# A minibinder against the Thalassobacter anti-sigma B factor

A phenylalanine on one helix of the Thalassobacter anti-sigma B factor sits among side chains from both helices of a 90-residue minibinder. The rest of the site includes a leucine-bearing loop and a helical surface that mixes acidic and hydrophobic residues.

Target sequence: MSPQTLIDCAFPGTFAHVSDHLKKLQVELERNAVEPEPKDDILIVLAELLNNIVEHGYCASGKGNIHLTVHAHKRPDKNAVYIRTVDQGPPVPADALIGASLPSLTKDIQDMPEGGFGWFMIHTLTDSINYERIDDENRFTCCVGF

Starting binder: DDIEELKGLFITLLDIAVLVLNGIVDEATVTSEEGTVLKVSRNEDGNLVLSAIMNGEEKIATAESNADEDIMRAAIKILKFMRIQMIFFR

Computed backbone of the complex, before any changes:
Amino acid sequence: MSPQTLIDCAFPGTFAHVSDHLKKLQVELERNAVEPEPKDDILIVLAELLNNIVEHGYCASGKGNIHLTVHAHKRPDKNAVYIRTVDQGPPVPADALIGASLPSLTKDIQDMPEGGFGWFMIHTLTDSINYERIDDENRFTCCVGF
Amino acid sequence: DDIEELKGLFITLLDIAVLVLNGIVDEATVTSEEGTVLKVSRNEDGNLVLSAIMNGEEKIATAESNADEDIMRAAIKILKFMRIQMIFFR
């Protein structure tokens, strides 16, 4: 099965460009008939990934770029979307990547490390998260199956 | 910011779900400073019904049972709804 590229582009790491590319991905997912629930999951995962890069990787500088690639894999037994981001910010701290297990109804969320709620959402909505630090770049790959 | 607001809303939703689950109240409704309305009640089968109103839109999620895992799955549906509202409709 050949994957279909929905997005492959680079843009400045600013919140305005993040918003623009979330709207672009929404259009591409709708054009490709992705159902509302996995569409929302994919958009939330991308929002948290991109916001983390802008806030933690580039801070107020606004000078770095993000390379975003989104591929759809349609298979007879299961569909998947792969989200890949590349940035040149500092390495992501290990404690920021800690996924929450399913919490108790009231307590574990308050104990999350700084920034951890965004990562909790990413872990909850994805089948897999892969992080590499190579050649002074952060490289994330997230898979959303459906 | 939006993520801290979302975290606070999710904690509040779970807190009122616990109040209804334990029978402390029959239903609970909380309105945030930003105007989001969170509600938990029970349906005719006694299962928790969770809802949020944000930006004039409502999402309702019913737990398949009152097991913690099923209440959490319903709460995550509400969380996803609220995050999408924040991303696209603010």

The structures and binding effects described here, however plausible, are computed predictions and have not been measured. Each candidate is made from, and compared with, the best design so far, called the parent.

## The aromatic patch and the end of helix 2

Bearing F10Y and F88V, the binder is predicted to bind less strongly than the parent. On binder helix 1, Y10 keeps the contacts that F10 makes with target I109, F117 and F120. At the end of helix 2, F88 lies against target L22, K23, Q26 and L43, whereas the shorter valine finds no lasting partner. That loss is the likelier cause, although the two mutations are not tested separately.

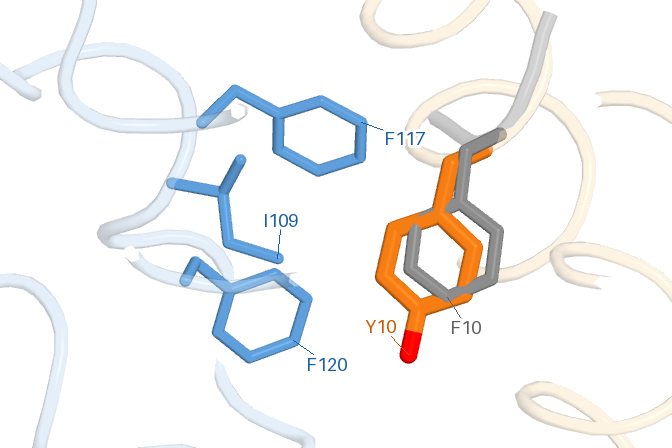
F10Y beside target I109, F117 and F120, with the old side chain in gray, the new one in orange and target residues in blue. Each close-up shows one of several predicted models, with close polar atoms joined by dashes; the text follows the consensus of the predictions, so the two can differ.

When F10R and F88H are introduced, the predicted complex is far weaker. The candidate cannot be placed reliably on the target, so its contacts are unknown. Arginine would bring a charge to the target's F117 and F120 patch, and histidine is smaller and more polar than the ring it replaces. Either could undermine hydrophobic packing.

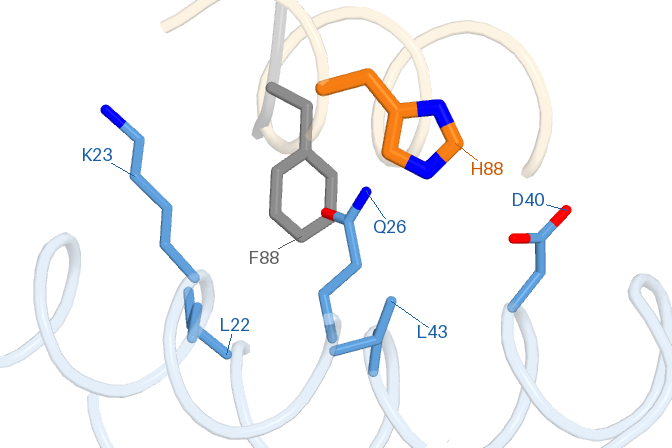
F88H with target L22, K23, Q26, D40 and L43.

With I3T, I11V, I71K and K80D in place, the target is expected to be engaged far worse than by the parent. No dependable binding mode emerges. In the parent, K80 forms salt bridges with target E37 and D41, so an aspartate there would probably be repelled. The other mutations shrink or add polarity to isoleucines that cover target F117 (binder I3), I109 and Q110 (binder I11), and L105 (binder I71), and may share the blame.

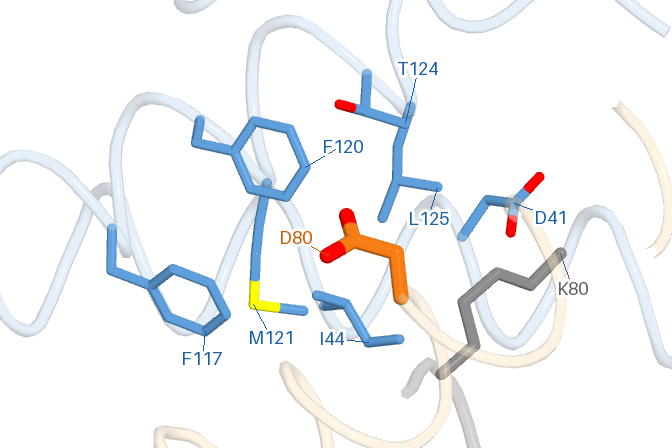
K80D, laid onto the parent's pose, with target residues including D41, I44, T124 and L125.

## Along helix 1

The V18H candidate is predicted to bind about as well as the parent, and is not kept. Binder V18 rests on L105 in the target loop. Histidine makes no persistent contact, and binder D68, I71 and M72 also lose touch with L105. Since this costs so little, packing on L105 appears dispensable in this parent.

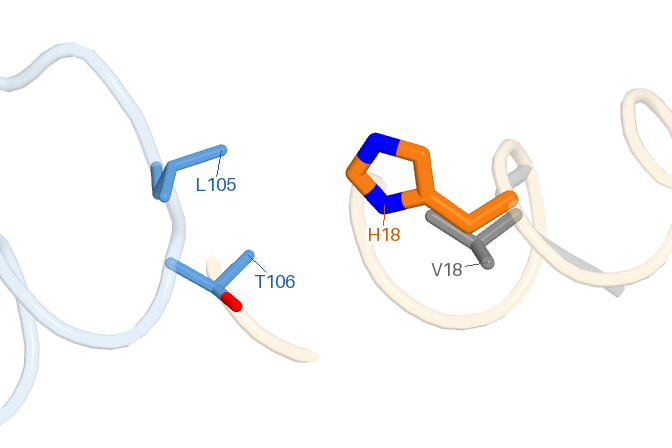
V18H near target L105 and T106.

Next come L6Y and L79T, and this candidate's computed binding is about as strong as the parent's. Both binder positions still meet target F117 and M121, while some neighbouring contacts drop out, including binder I3 with F117. The larger residue on helix 1 may compensate for the smaller one on helix 2, or each may simply be tolerated. Neither is carried forward.

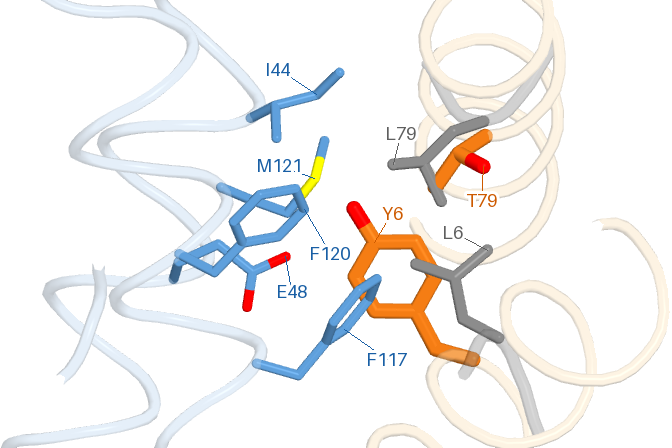
L6Y and L79T with target residues including F117, F120 and M121.

Bearing F10W, the binder has essentially unchanged predicted affinity, and the parent stays. Tryptophan retains target F117 but gives up I109 and F120, and binder I11 loses target Q110. A larger aromatic ring seems acceptable here, though the extra surface brings no additional partners.

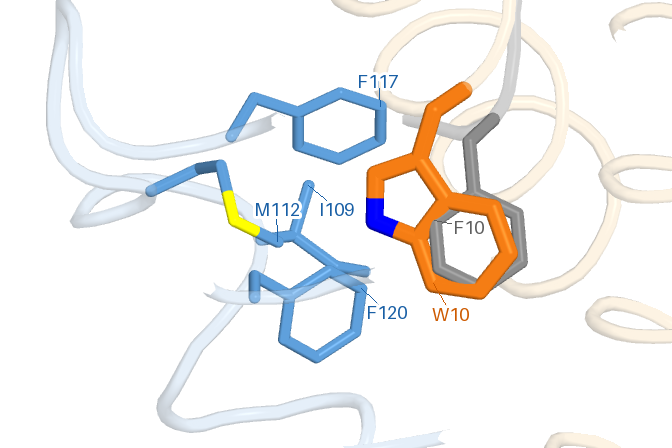
F10W with target I109, M112, F117 and F120.

When L6I is introduced, the modelled complex is about as tight as before, and the parent again stays. Leucine reaches target F117 and M121, while isoleucine, which branches closer to the backbone, reaches only F117. Together with the earlier tyrosine, this suggests that binder position 6 accepts several largely hydrophobic shapes.

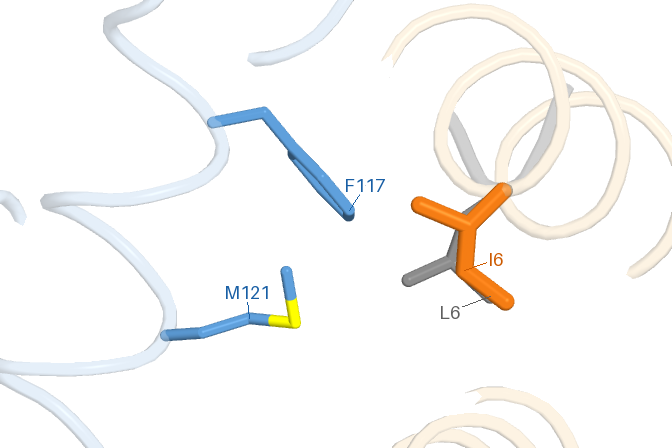
L6I with target F117 and M121.

With K7N, D15S, I84N and F88V in place, predicted binding is far worse than the parent's. The candidate has no reliable placement, leaving only the old contacts as a guide. Binder K7 lies along target I109 and F117, I84 against target D40 and I44, and F88 against the surface around target L43, while D15 has no regular partner. Removing nonpolar surface from both helices at once plausibly explains the drop.

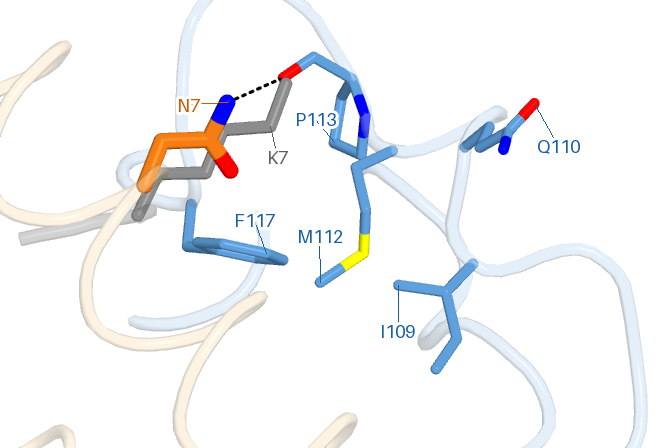
K7N with target I109, Q110, M112, P113 and F117.

The candidate with N22R and E57V is predicted to bind better, and becomes the parent. Neither original residue holds a contact with the target. R22, on helix 1, only grazes target L105 and T106, and V57, on strand 4, stays out of the interface, so direct contacts do not explain the gain.

Packing does shift elsewhere. Binder I11 trades target Q110 for M112, binder L14 picks up target I109 as K7 and F10 release it, and binder I76 gains target L102. A subtly different fit may be responsible, but it cannot be assigned to either mutation.

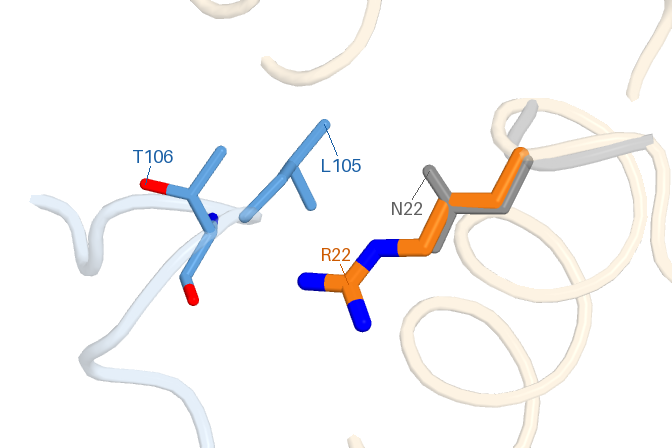
N22R near target L105 and T106.

## The acidic surface and the loop around L105

V18Y, R22K, K80H and I84F together give a candidate with weaker computed binding than the new parent. H80 hydrogen-bonds to target T124 but forfeits the lysine's salt bridges with target E37 and D41. F84 keeps the isoleucine's partners, target D40 and I44, while Y18 and K22 have no stable hold on the loop. The missing charge pairs are a reasonable suspect, though not an isolated one.

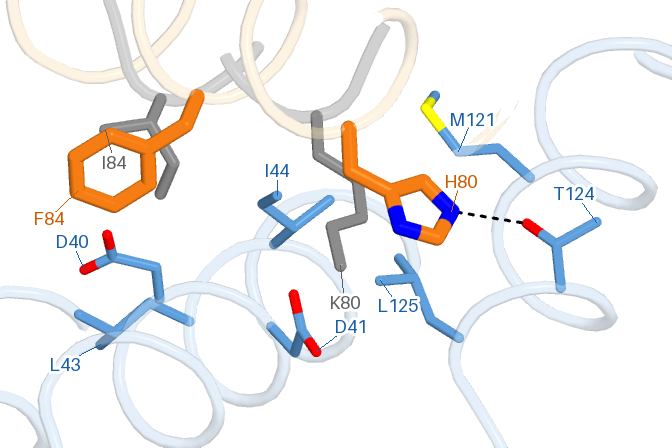
K80H and I84F with target residues including D40, D41, I44, T124 and L125.

Bearing R83V alone, the binder is expected to bind less strongly. On helix 2, arginine lays its long side chain across target I44 and M121 and pairs its charge with target E48. Valine keeps only I44. This single mutation shows that the position matters to the prediction, probably because the surface suits both reach and positive charge.

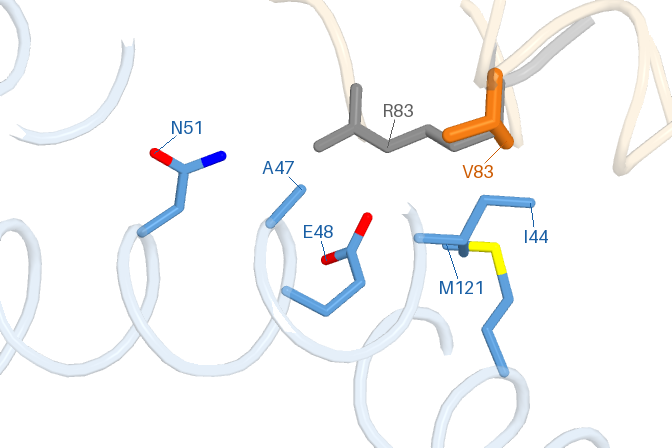
R83V with target I44, A47, E48, N51 and M121.

When L14N and I87L are introduced, the predicted complex is weaker. Binder L87 sits on target I44 and A47 just as isoleucine does, but N14 leaves target I109 for L105. Placing a polar amide among these hydrophobic side chains looks like the more probable cost.

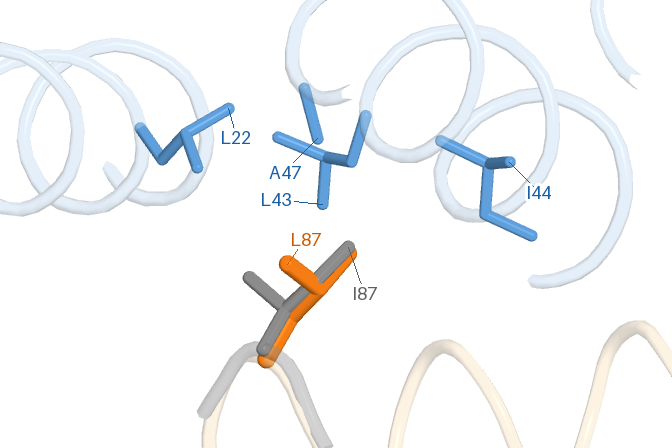
I87L with target L22, L43, I44 and A47.

With K7L, L14Y, V18M and I84Y in place, modelled engagement of the target is far worse than the parent's. The structure is too uncertain to read new contacts from. Leucine cannot reproduce a side-chain hydrogen bond from binder K7 to the backbone of target P113. The other mutations add bulk opposite target I109, L105 and the D40 and I44 pair, where crowding is possible.

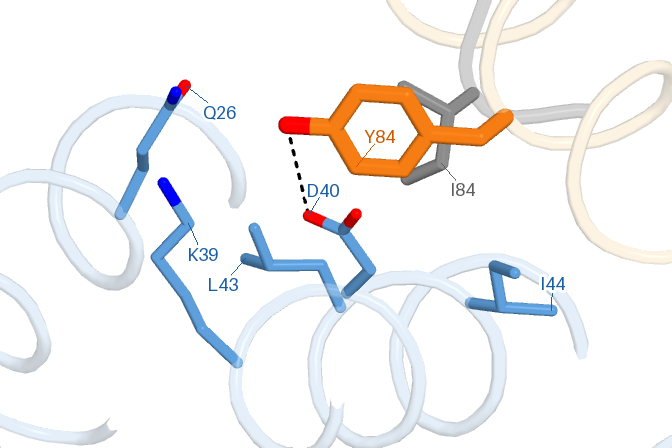
I84Y with target Q26, K39, D40, L43 and I44.

The candidate with D68H and I87V is predicted to bind far worse. Binder H68 keeps target L105 and adds S104, although binder V18 loses L105. V87, one carbon smaller than isoleucine, loses target I44 and only brushes L22 and A47. Looser packing at this end of helix 2 may contribute, but these modest changes do not fully account for so large a drop.

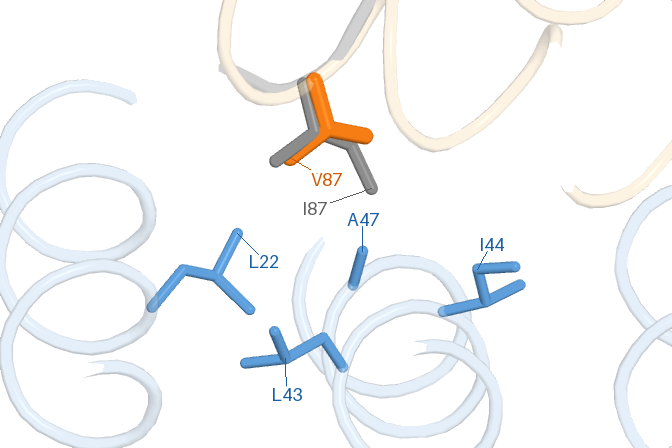
I87V with target L22, L43, I44 and A47.

## The P113 loop and the rim

K7R, K77E, I87L and F89Y together give far stronger computed binding, and this candidate becomes the parent. R7 preserves the lysine's hydrogen bond to the target P113 backbone and its contact with F117, and also lies against target E114. L87 retains target I44 and A47, and Y89 lightly touches target Q26, where F89 has no lasting contact.

Binder E77 ends up near target E37, a like-charge pairing that would normally be unfavorable. Arginine's broad, positive head may suit the loop's backbone carbonyls and glutamate, but no one mutation can be credited, and the contacts explain the size of the gain only in part.

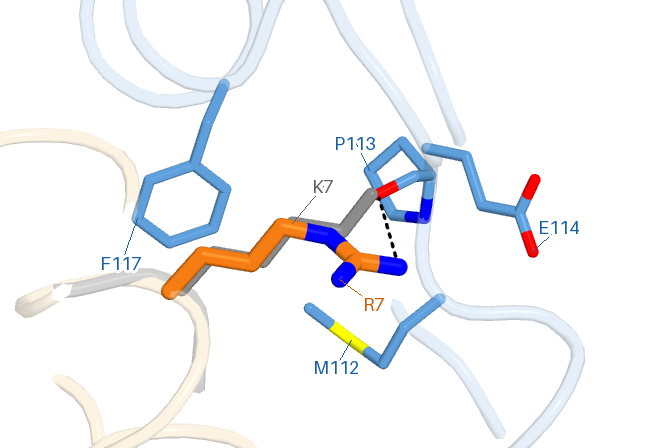
K7R with target M112, P113, E114 and F117.

Bearing L19D, the binder is predicted to bind more strongly, and the mutation is kept. Neither leucine nor aspartate at this helix 1 position makes a sustained target contact. However, binder D15, one turn away, gains a hydrogen bond to target Q110. The effect is presumably indirect, perhaps because the new negative charge nudges D15 toward the target.

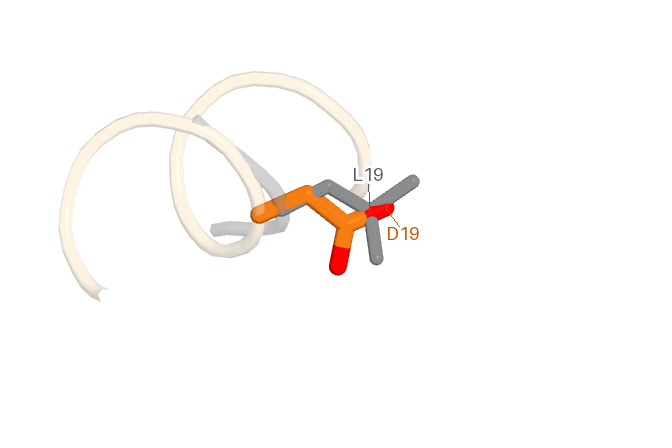
L19D on the binder, with no target residue close enough to be drawn.

## The whole interface

The best design carries K7R, L19D, N22R, E57V, K77E, I87L and F89Y, and its predicted binding is far better than that of the starting binder, with a confidently modelled interface.

Final binder: DDIEELRGLFITLLDIAVDVLRGIVDEATVTSEEGTVLKVSRNEDGNLVLSAIMNGVEKIATAESNADEDIMRAAIEILKFMRIQMLFYR

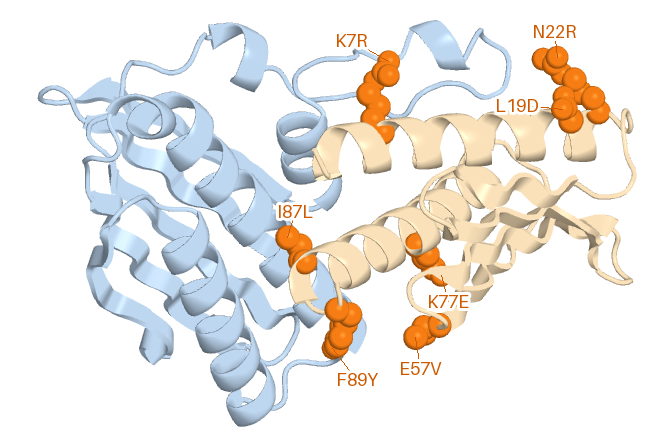
The final complex, with the target in pale blue, the binder in pale orange and side chains that differ from the start as orange spheres.

The predictions favor a hydrophobic cradle around target F117, built from binder I3, L6, F10 and L79. It tolerates some variation, including isoleucine at 6 and tryptophan at 10. Beside it, the best design uses aliphatic residues at 11 and 14 for target I109, a long hydrogen-bond donor at 7 for the backbone of target M112 and P113, and D15 for target Q110.

On helix 2, they favor long, positive side chains at 80 and 83, which cover target I44 while pairing with E37, D41 and E48. The better designs also have isoleucine at 84, isoleucine or leucine at 87, and phenylalanine at 88.

The clearest thing to avoid is replacing R83 with a short, uncharged residue. Combined mutations also argue, less directly, against losing the positive charge at 80, placing a charge at 10 or a polar residue at 14, and shrinking 87 or 88 to valine. Positions outside the contact surface deserve attention too, since a mutation such as L19D can improve predicted binding without touching the target.